Shaping a nanobody against a bacterial peptidoglycan binding-like domain

The surface this nanobody covers is a patch of helices and loops on a bacterial peptidoglycan binding-like domain-containing protein. The loops present a phenylalanine, a proline, a threonine and exposed backbone, while the helices set nonpolar side chains beside a lysine and a glutamine.

Target sequence: MKEDGLAGEVTRAKLNNAYNTRSSAKVNNSWVARLQAACNAQGFSNQTVDGIAGKNTLAGCPTCRIGARGDITKLIQERLNNLGYDCGSVDGIFGGKTETAVKACQEAHELQADGVVGQNTWRVLLGL

Starting nanobody: QVQLAETGGGLVQPGGARTLSCAASESISSFNKMGWYRQAPGKPRELVAEIYKAGGTQYGDSLKGRFTISRDNAANTVNLQMNNLAPEDTALYYCNAFRVDDDPSDDYWGQGTQVTVSS

Computed backbone of the complex, before any changes:
Amino acid sequence: MKEDGLAGEVTRAKLNNAYNTRSSAKVNNSWVARLQAACNAQGFSNQTVDGIAGKNTLAGCPTCRIGARGDITKLIQERLNNLGYDCGSVDGIFGGKTETAVKACQEAHELQADGVVGQNTWRVLLGL
Amino acid sequence: QVQLAETGGGLVQPGGARTLSCAASESISSFNKMGWYRQAPGKPRELVAEIYKAGGTQYGDSLKGRFTISRDNAANTVNLQMNNLAPEDTALYYCNAFRVDDDPSDDYWGQGTQVTVSS
């Protein structure tokens, strides 16, 4: 059912926000570990895969934008969906839906809404 | 204070090549990544290339393998080799550096060097 009155979608967003609020002060360790491993594997870092987001994790996060594809793009999509910025399917292809979700995330955090996941946007995704 | 200085810009004919260099006031090995961005008039700034301390590189999607970023530790520069230049490559090219040291608030940016490809 498409919920044009938005009661159902608002309720799902509130439930997602409750989960995200509980975990938004602390990013999911498994997601961070997968990101760390992906960044190491692609040559962007040589860091310990400990699931703890910090300076070294941020430093290894590549700039991602429309046209990007791969595991790091999947991880961006997972995190944005988890935060309530709908990317649609997690297909690892940084397309128009992902760009729109990034812009929404950027606006909500008072960043320039350029649709590009750079260092400032990575800080948001990492909970830093 | 970190200072970045770009050189190598200028006028070039279509199909030509150019190397841009970015000199840093500190060792380039102190940065977690460095890169090049460009901005044409009336357009948003876009990533051209970046290189990470661990050696990985990323390139802007529209470059199709024509550009190569590299580090020259002896010269303390990060270089962008640009080949087969076309009018759409005309832009102001900026060097960028990032360091995750104690509480960095922003990236470091150079003033830019203009590359103009004649039409």

Every structure and binding outcome here is predicted, not measured. Numbering runs sequentially along each chain, with no antibody scheme. Target residues are always marked as such, and all others belong to the binder. Each candidate is built on and compared with the baseline, the best design so far.

Suppose S105H is introduced in CDR3, where the serine has no steady contact with the target. What happens to binding? Probably very little, and the baseline stays. The histidine finds no lasting partner either, which likely explains the indifference.

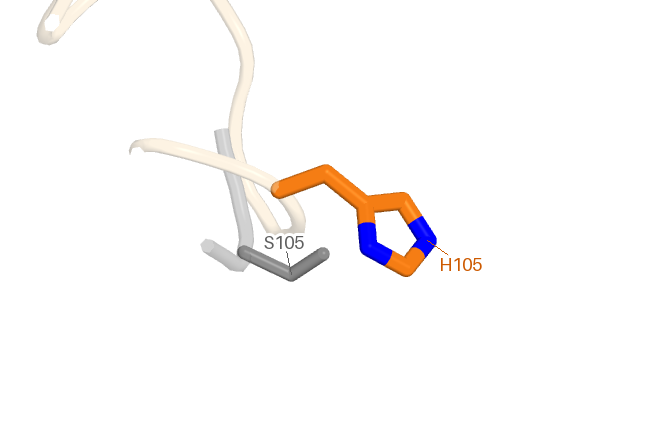
S105H with the old binder laid onto the new pose, the old side chain gray and the new orange; target residues, blue in close-ups, are too distant to appear. Here and below, any dashes link polar atoms that lie close in one sampled model; the text follows the consensus of the predictions, so the two can differ.

F98 in CDR3 rests against target A59 and Q119. Is binding tighter or looser after F98I? Looser, by prediction. No reliable bound arrangement emerges, but isoleucine may cover this helical surface less well than a flat ring.

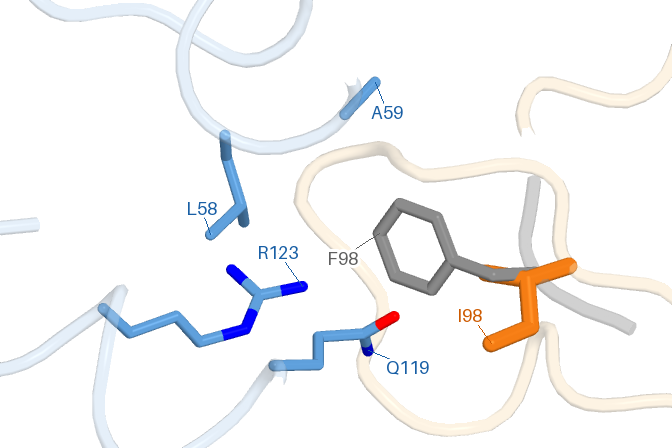
F98I beside target L58, A59, Q119 and R123.

In CDR2, E50 hydrogen-bonds to target T63, and G56 makes a backbone-to-backbone hydrogen bond with target G43. D102 in CDR3 forms a salt bridge with target K55. Should E50G/G56L/D102S worry us? Yes, predicted binding is far worse, and the binder's placement becomes uncertain. The substitutions remove two interacting carboxylates and add bulk near the target backbone, so blame cannot be assigned to just one.

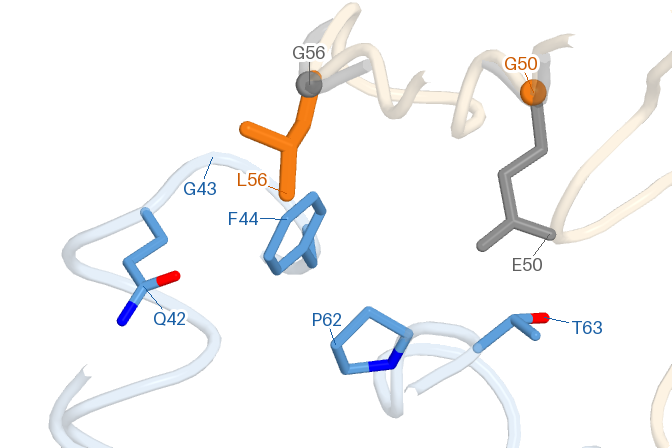
G56L and E50G laid onto the earlier pose, near target G43, F44 and T63.

Does G56R alone, at the glycine bonded to target G43, make a stronger binder than the baseline? No, it is predicted to be weaker, with no dependable pose. Where two backbones meet so closely, arginine may be too long to fit.

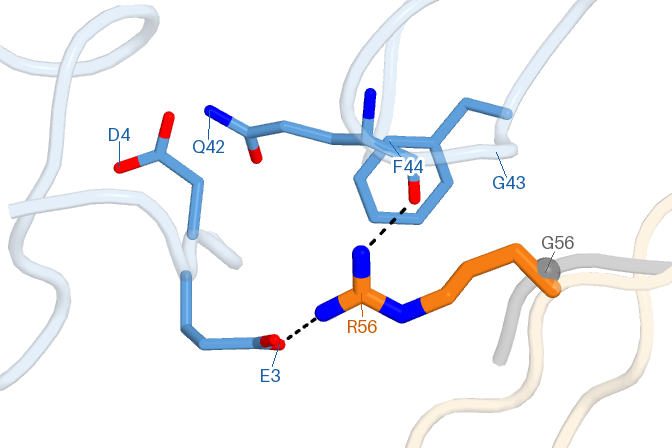
G56R with target E3, D4, Q42, G43 and F44.

Suppose that same partner of target G43 takes G56H instead. What happens? Binding probably weakens greatly. The complex is no longer modelled with confidence, and a rigid ring may be even harder to accommodate than flexible arginine.

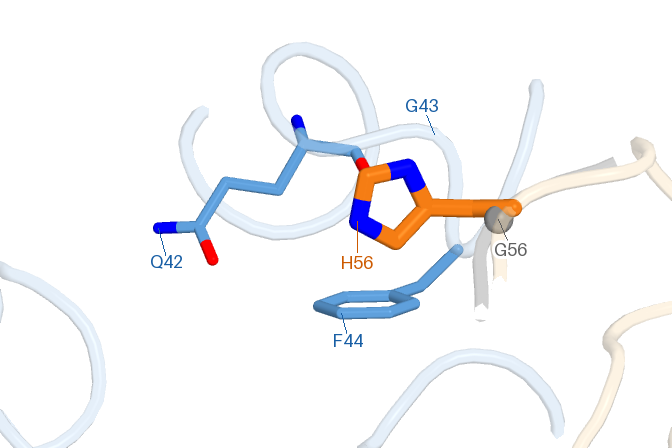
G56H laid onto the earlier pose, beside target Q42, G43 and F44.

Neighboring G55 only grazes target G43. Tighter or looser after G55V? Much looser, the prediction says, with no clear placement. So faint a contact does not explain the loss; perhaps the CDR2 turn needs a backbone shape that glycine adopts easily and branched valine resists.

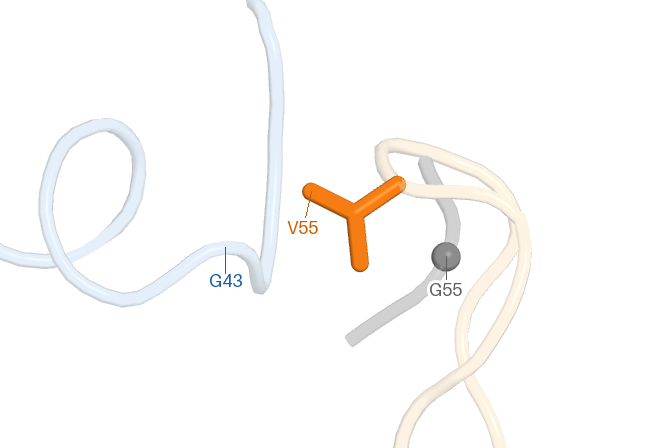
G55V next to target G43.

Y52 in CDR2 lies against target F44 and P62 and hydrogen-bonds to the backbone of target C61 and T63. G56 bonds to target G43, while D103 has no steady partner. Is Y52F/G56N/D103Y cause for concern? Yes, binding is expected to fall sharply, and the pose is uncertain. The missing hydroxyl at 52 or crowding at 56 could contribute, but the effects cannot be separated.

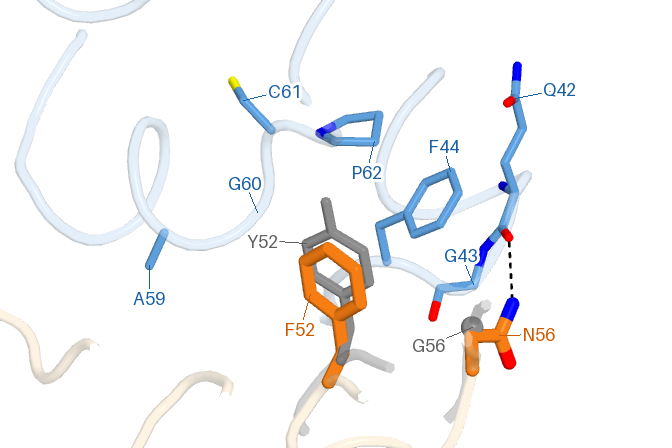
Y52F and G56N near target G43, F44, C61 and P62.

Is Y52T, which replaces the ring lying on target F44 and P62, stronger than the baseline? No, it is computed to be weaker and has no trustworthy pose. Threonine is probably too short to reach across that nonpolar patch.

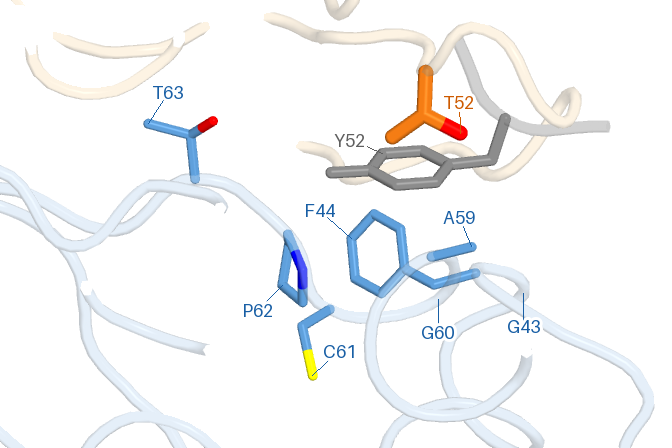
Y52T facing target F44, C61, P62 and T63.

Suppose F98W replaces the ring touching target A59 and Q119. How does binding respond? It likely improves a great deal, and this becomes the baseline. Tryptophan keeps both contacts and also reaches target L58, while K33 in CDR1 gains a hydrogen bond to target T63. The broader ring plausibly buries more of the nonpolar helical surface, consistent with the loss seen for smaller isoleucine.

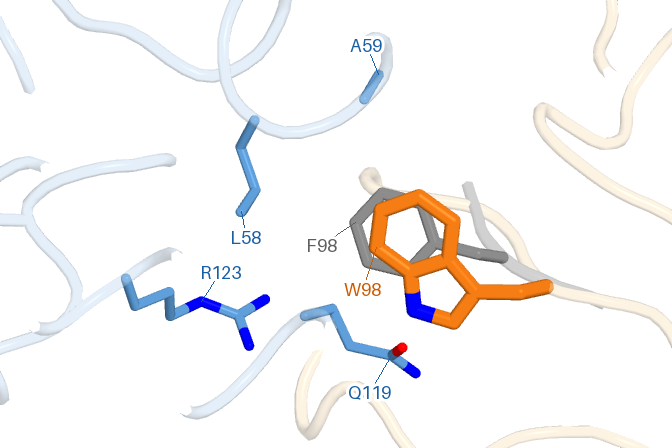
F98W beside target L58, A59, Q119 and R123.

Q58 in CDR2 leans on target F44 and hydrogen-bonds to the backbone of target T63. Tighter or looser after Q58E? Far looser in the prediction, with no reliable placement. Glutamate has nearly the same shape but cannot donate a hydrogen bond as the amide can, and its charge may be costly to bury.

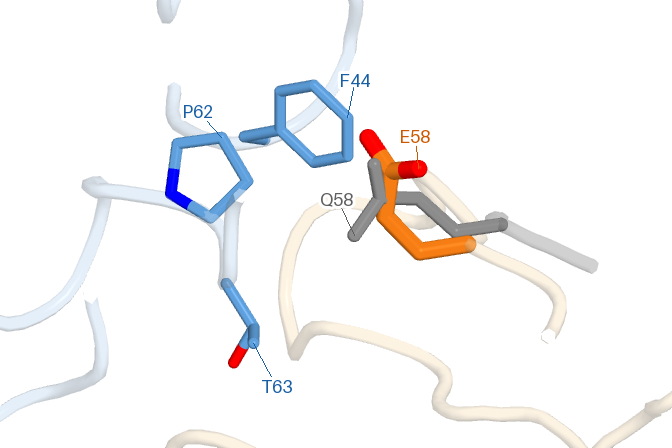
Q58E near target F44, P62 and T63.

In this baseline, S105 just brushes target N120. Should we fear that S105H will harm binding? No, it seems to leave predicted binding alone, and the baseline is unchanged. Histidine makes no steady contact, so there is apparently little to gain or lose.

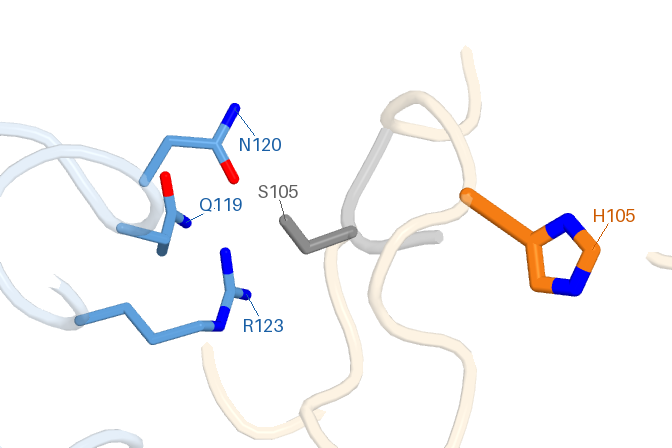
S105H with target Q119, N120 and R123.

W98 covers target L58, A59 and Q119, V100 sits against target K55, L58 and A59, and D101 now makes a salt bridge with target K55. Is W98F/V100I/D101K stronger than the baseline? No, it is predicted to be far weaker, with an uncertain pose. It gives up the favorable tryptophan and puts a positive charge near the target lysine, which may repel it. The isoleucine's own effect is unknown.

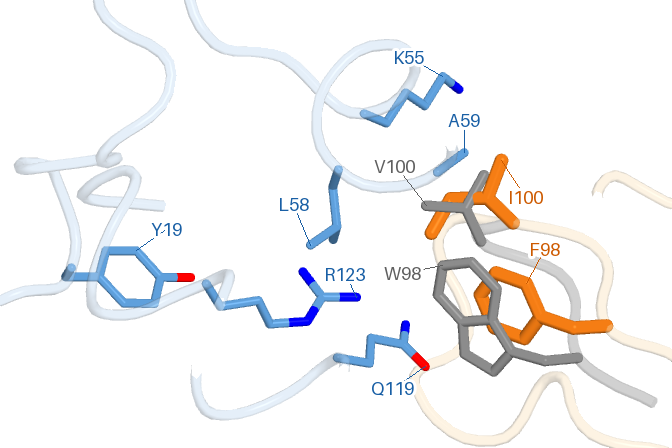
V100I and W98F near target K55, L58, A59 and Q119.

Suppose G56A is made at the glycine whose backbone pairs with target G43. What follows? Binding likely improves, and A56 joins W98 in the baseline. The backbone bond survives, and alanine adds packing against target G43 and F44. There seems to be room for a methyl group, though not for the larger side chains tried here.

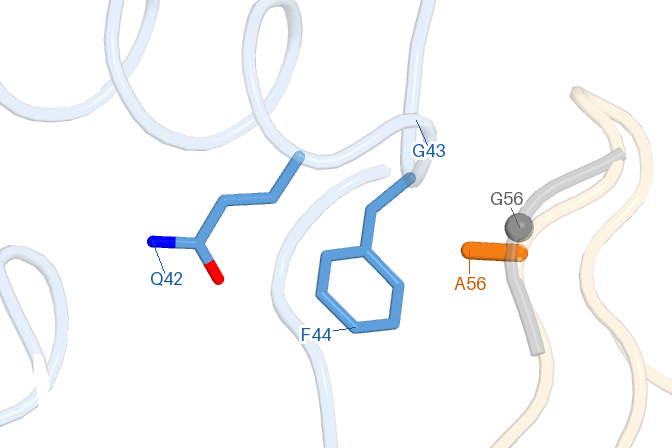
G56A beside target Q42, G43 and F44.

Y52 still contacts target F44 and P62 and bonds to the backbone of target T63. Tighter or looser after Y52Q? Predicted binding is much looser, and no convincing complex forms. Flexible, polar glutamine is probably a poor cover for the target's phenylalanine and proline rings.

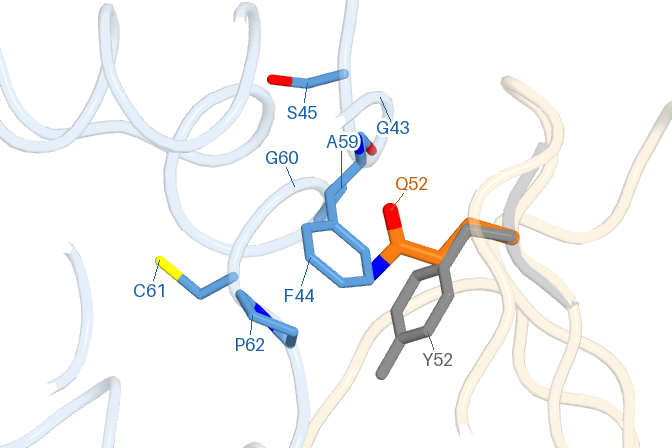
Y52Q laid onto the earlier pose, near target F44, G60 and P62.

Should we worry about Q58N, which shortens the amide side chain touching target F44 and the backbone of target T63? No, modelled binding is about the same, so the baseline keeps Q58. Asparagine retains the backbone bond but loses the contact with target F44, while E50 gains a hydrogen bond to target T63. Set beside Q58E, this suggests that a neutral amide matters more than length.

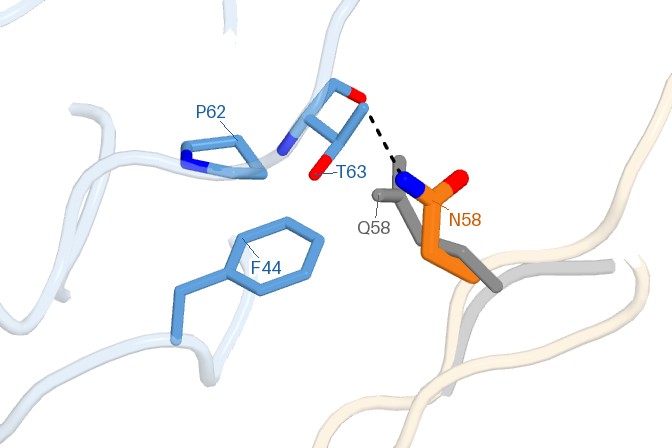
Q58N near target F44, P62 and T63.

K33 hydrogen-bonds to target T63. Y52 and Q58 both bond to that residue's backbone and touch target F44, with Y52 also on target P62. Is K33R/Y52L/Q58N stronger than the baseline? Yes, it is predicted to be stronger, and all three substitutions are carried forward. The binder shifts. L52 settles against target F44 and G60, N58 touches target F44 and keeps the backbone bond, and R33 only skims target T63 and Q119. Framework L47 now meets target T63, and E50 hydrogen-bonds to that threonine's side chain and backbone. Leucine may supply nonpolar cover that threonine and glutamine cannot, but no single substitution can be credited.

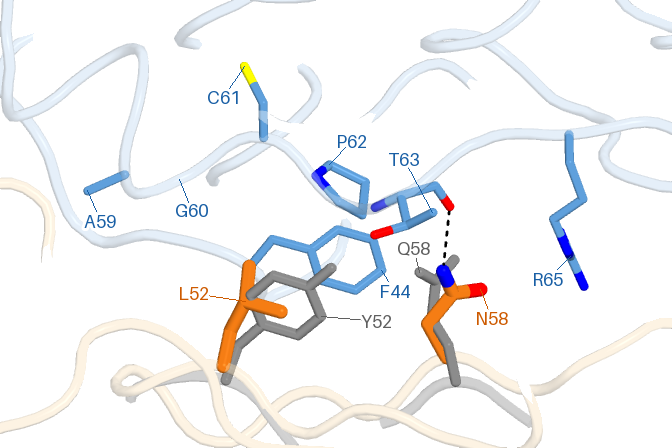
Y52L and Q58N with target F44, G60, P62 and T63.

The backbone of S105 now hydrogen-bonds to target Q119. Suppose S105H is introduced here. What happens? Binding probably weakens greatly, and the baseline keeps serine. Histidine lies against target R123 and hydrogen-bonds to it, but the bond to target Q119 disappears and V100 loses touch with target L58. The new contact may pull CDR3 out of position, so a substitution that is harmless at a loosely engaged site can become costly once that site joins the interface.

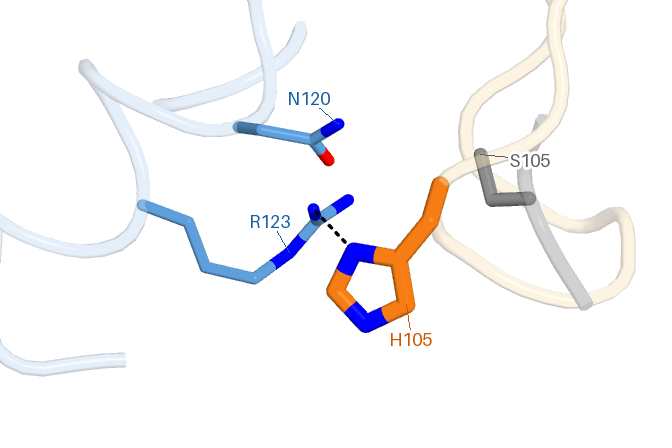
S105H with the old binder laid onto the new pose, near target N120 and R123.

The best design overall carries K33R/Y52L/G56A/Q58N/F98W. Its interface is modelled with confidence, and it is predicted to bind far better than the starting nanobody.

Final sequence: QVQLAETGGGLVQPGGARTLSCAASESISSFNRMGWYRQAPGKPRELVAEILKAGATNYGDSLKGRFTISRDNAANTVNLQMNNLAPEDTALYYCNAWRVDDDPSDDYWGQGTQVTVSS

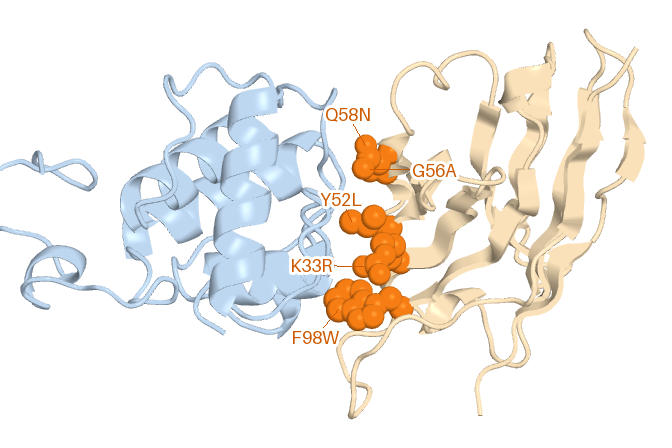
The whole final complex, with the target pale blue, the binder pale orange and side chains that differ from the start as orange spheres.

On the target's helices, the predictions favor a broad aromatic side chain at binder position 98, with tryptophan covering target L58, A59 and Q119. Around it, the best design keeps nonpolar V100, acidic D101 opposite target K55, and small S105 with its backbone bonded to target Q119.

Along the target's loops, they favor glycine at 55, alanine at 56 against target G43 and F44, and a neutral amide at 58, which joins E50 in hydrogen bonding to target T63. Position 52 appears to need substantial nonpolar surface against target F44, from tyrosine or from leucine in the company of R33 and N58. The predictions argue against valine at 55, bulk at 56, threonine or glutamine at 52, glutamate at 58, smaller side chains at 98, and histidine at 105 once that position engages the target.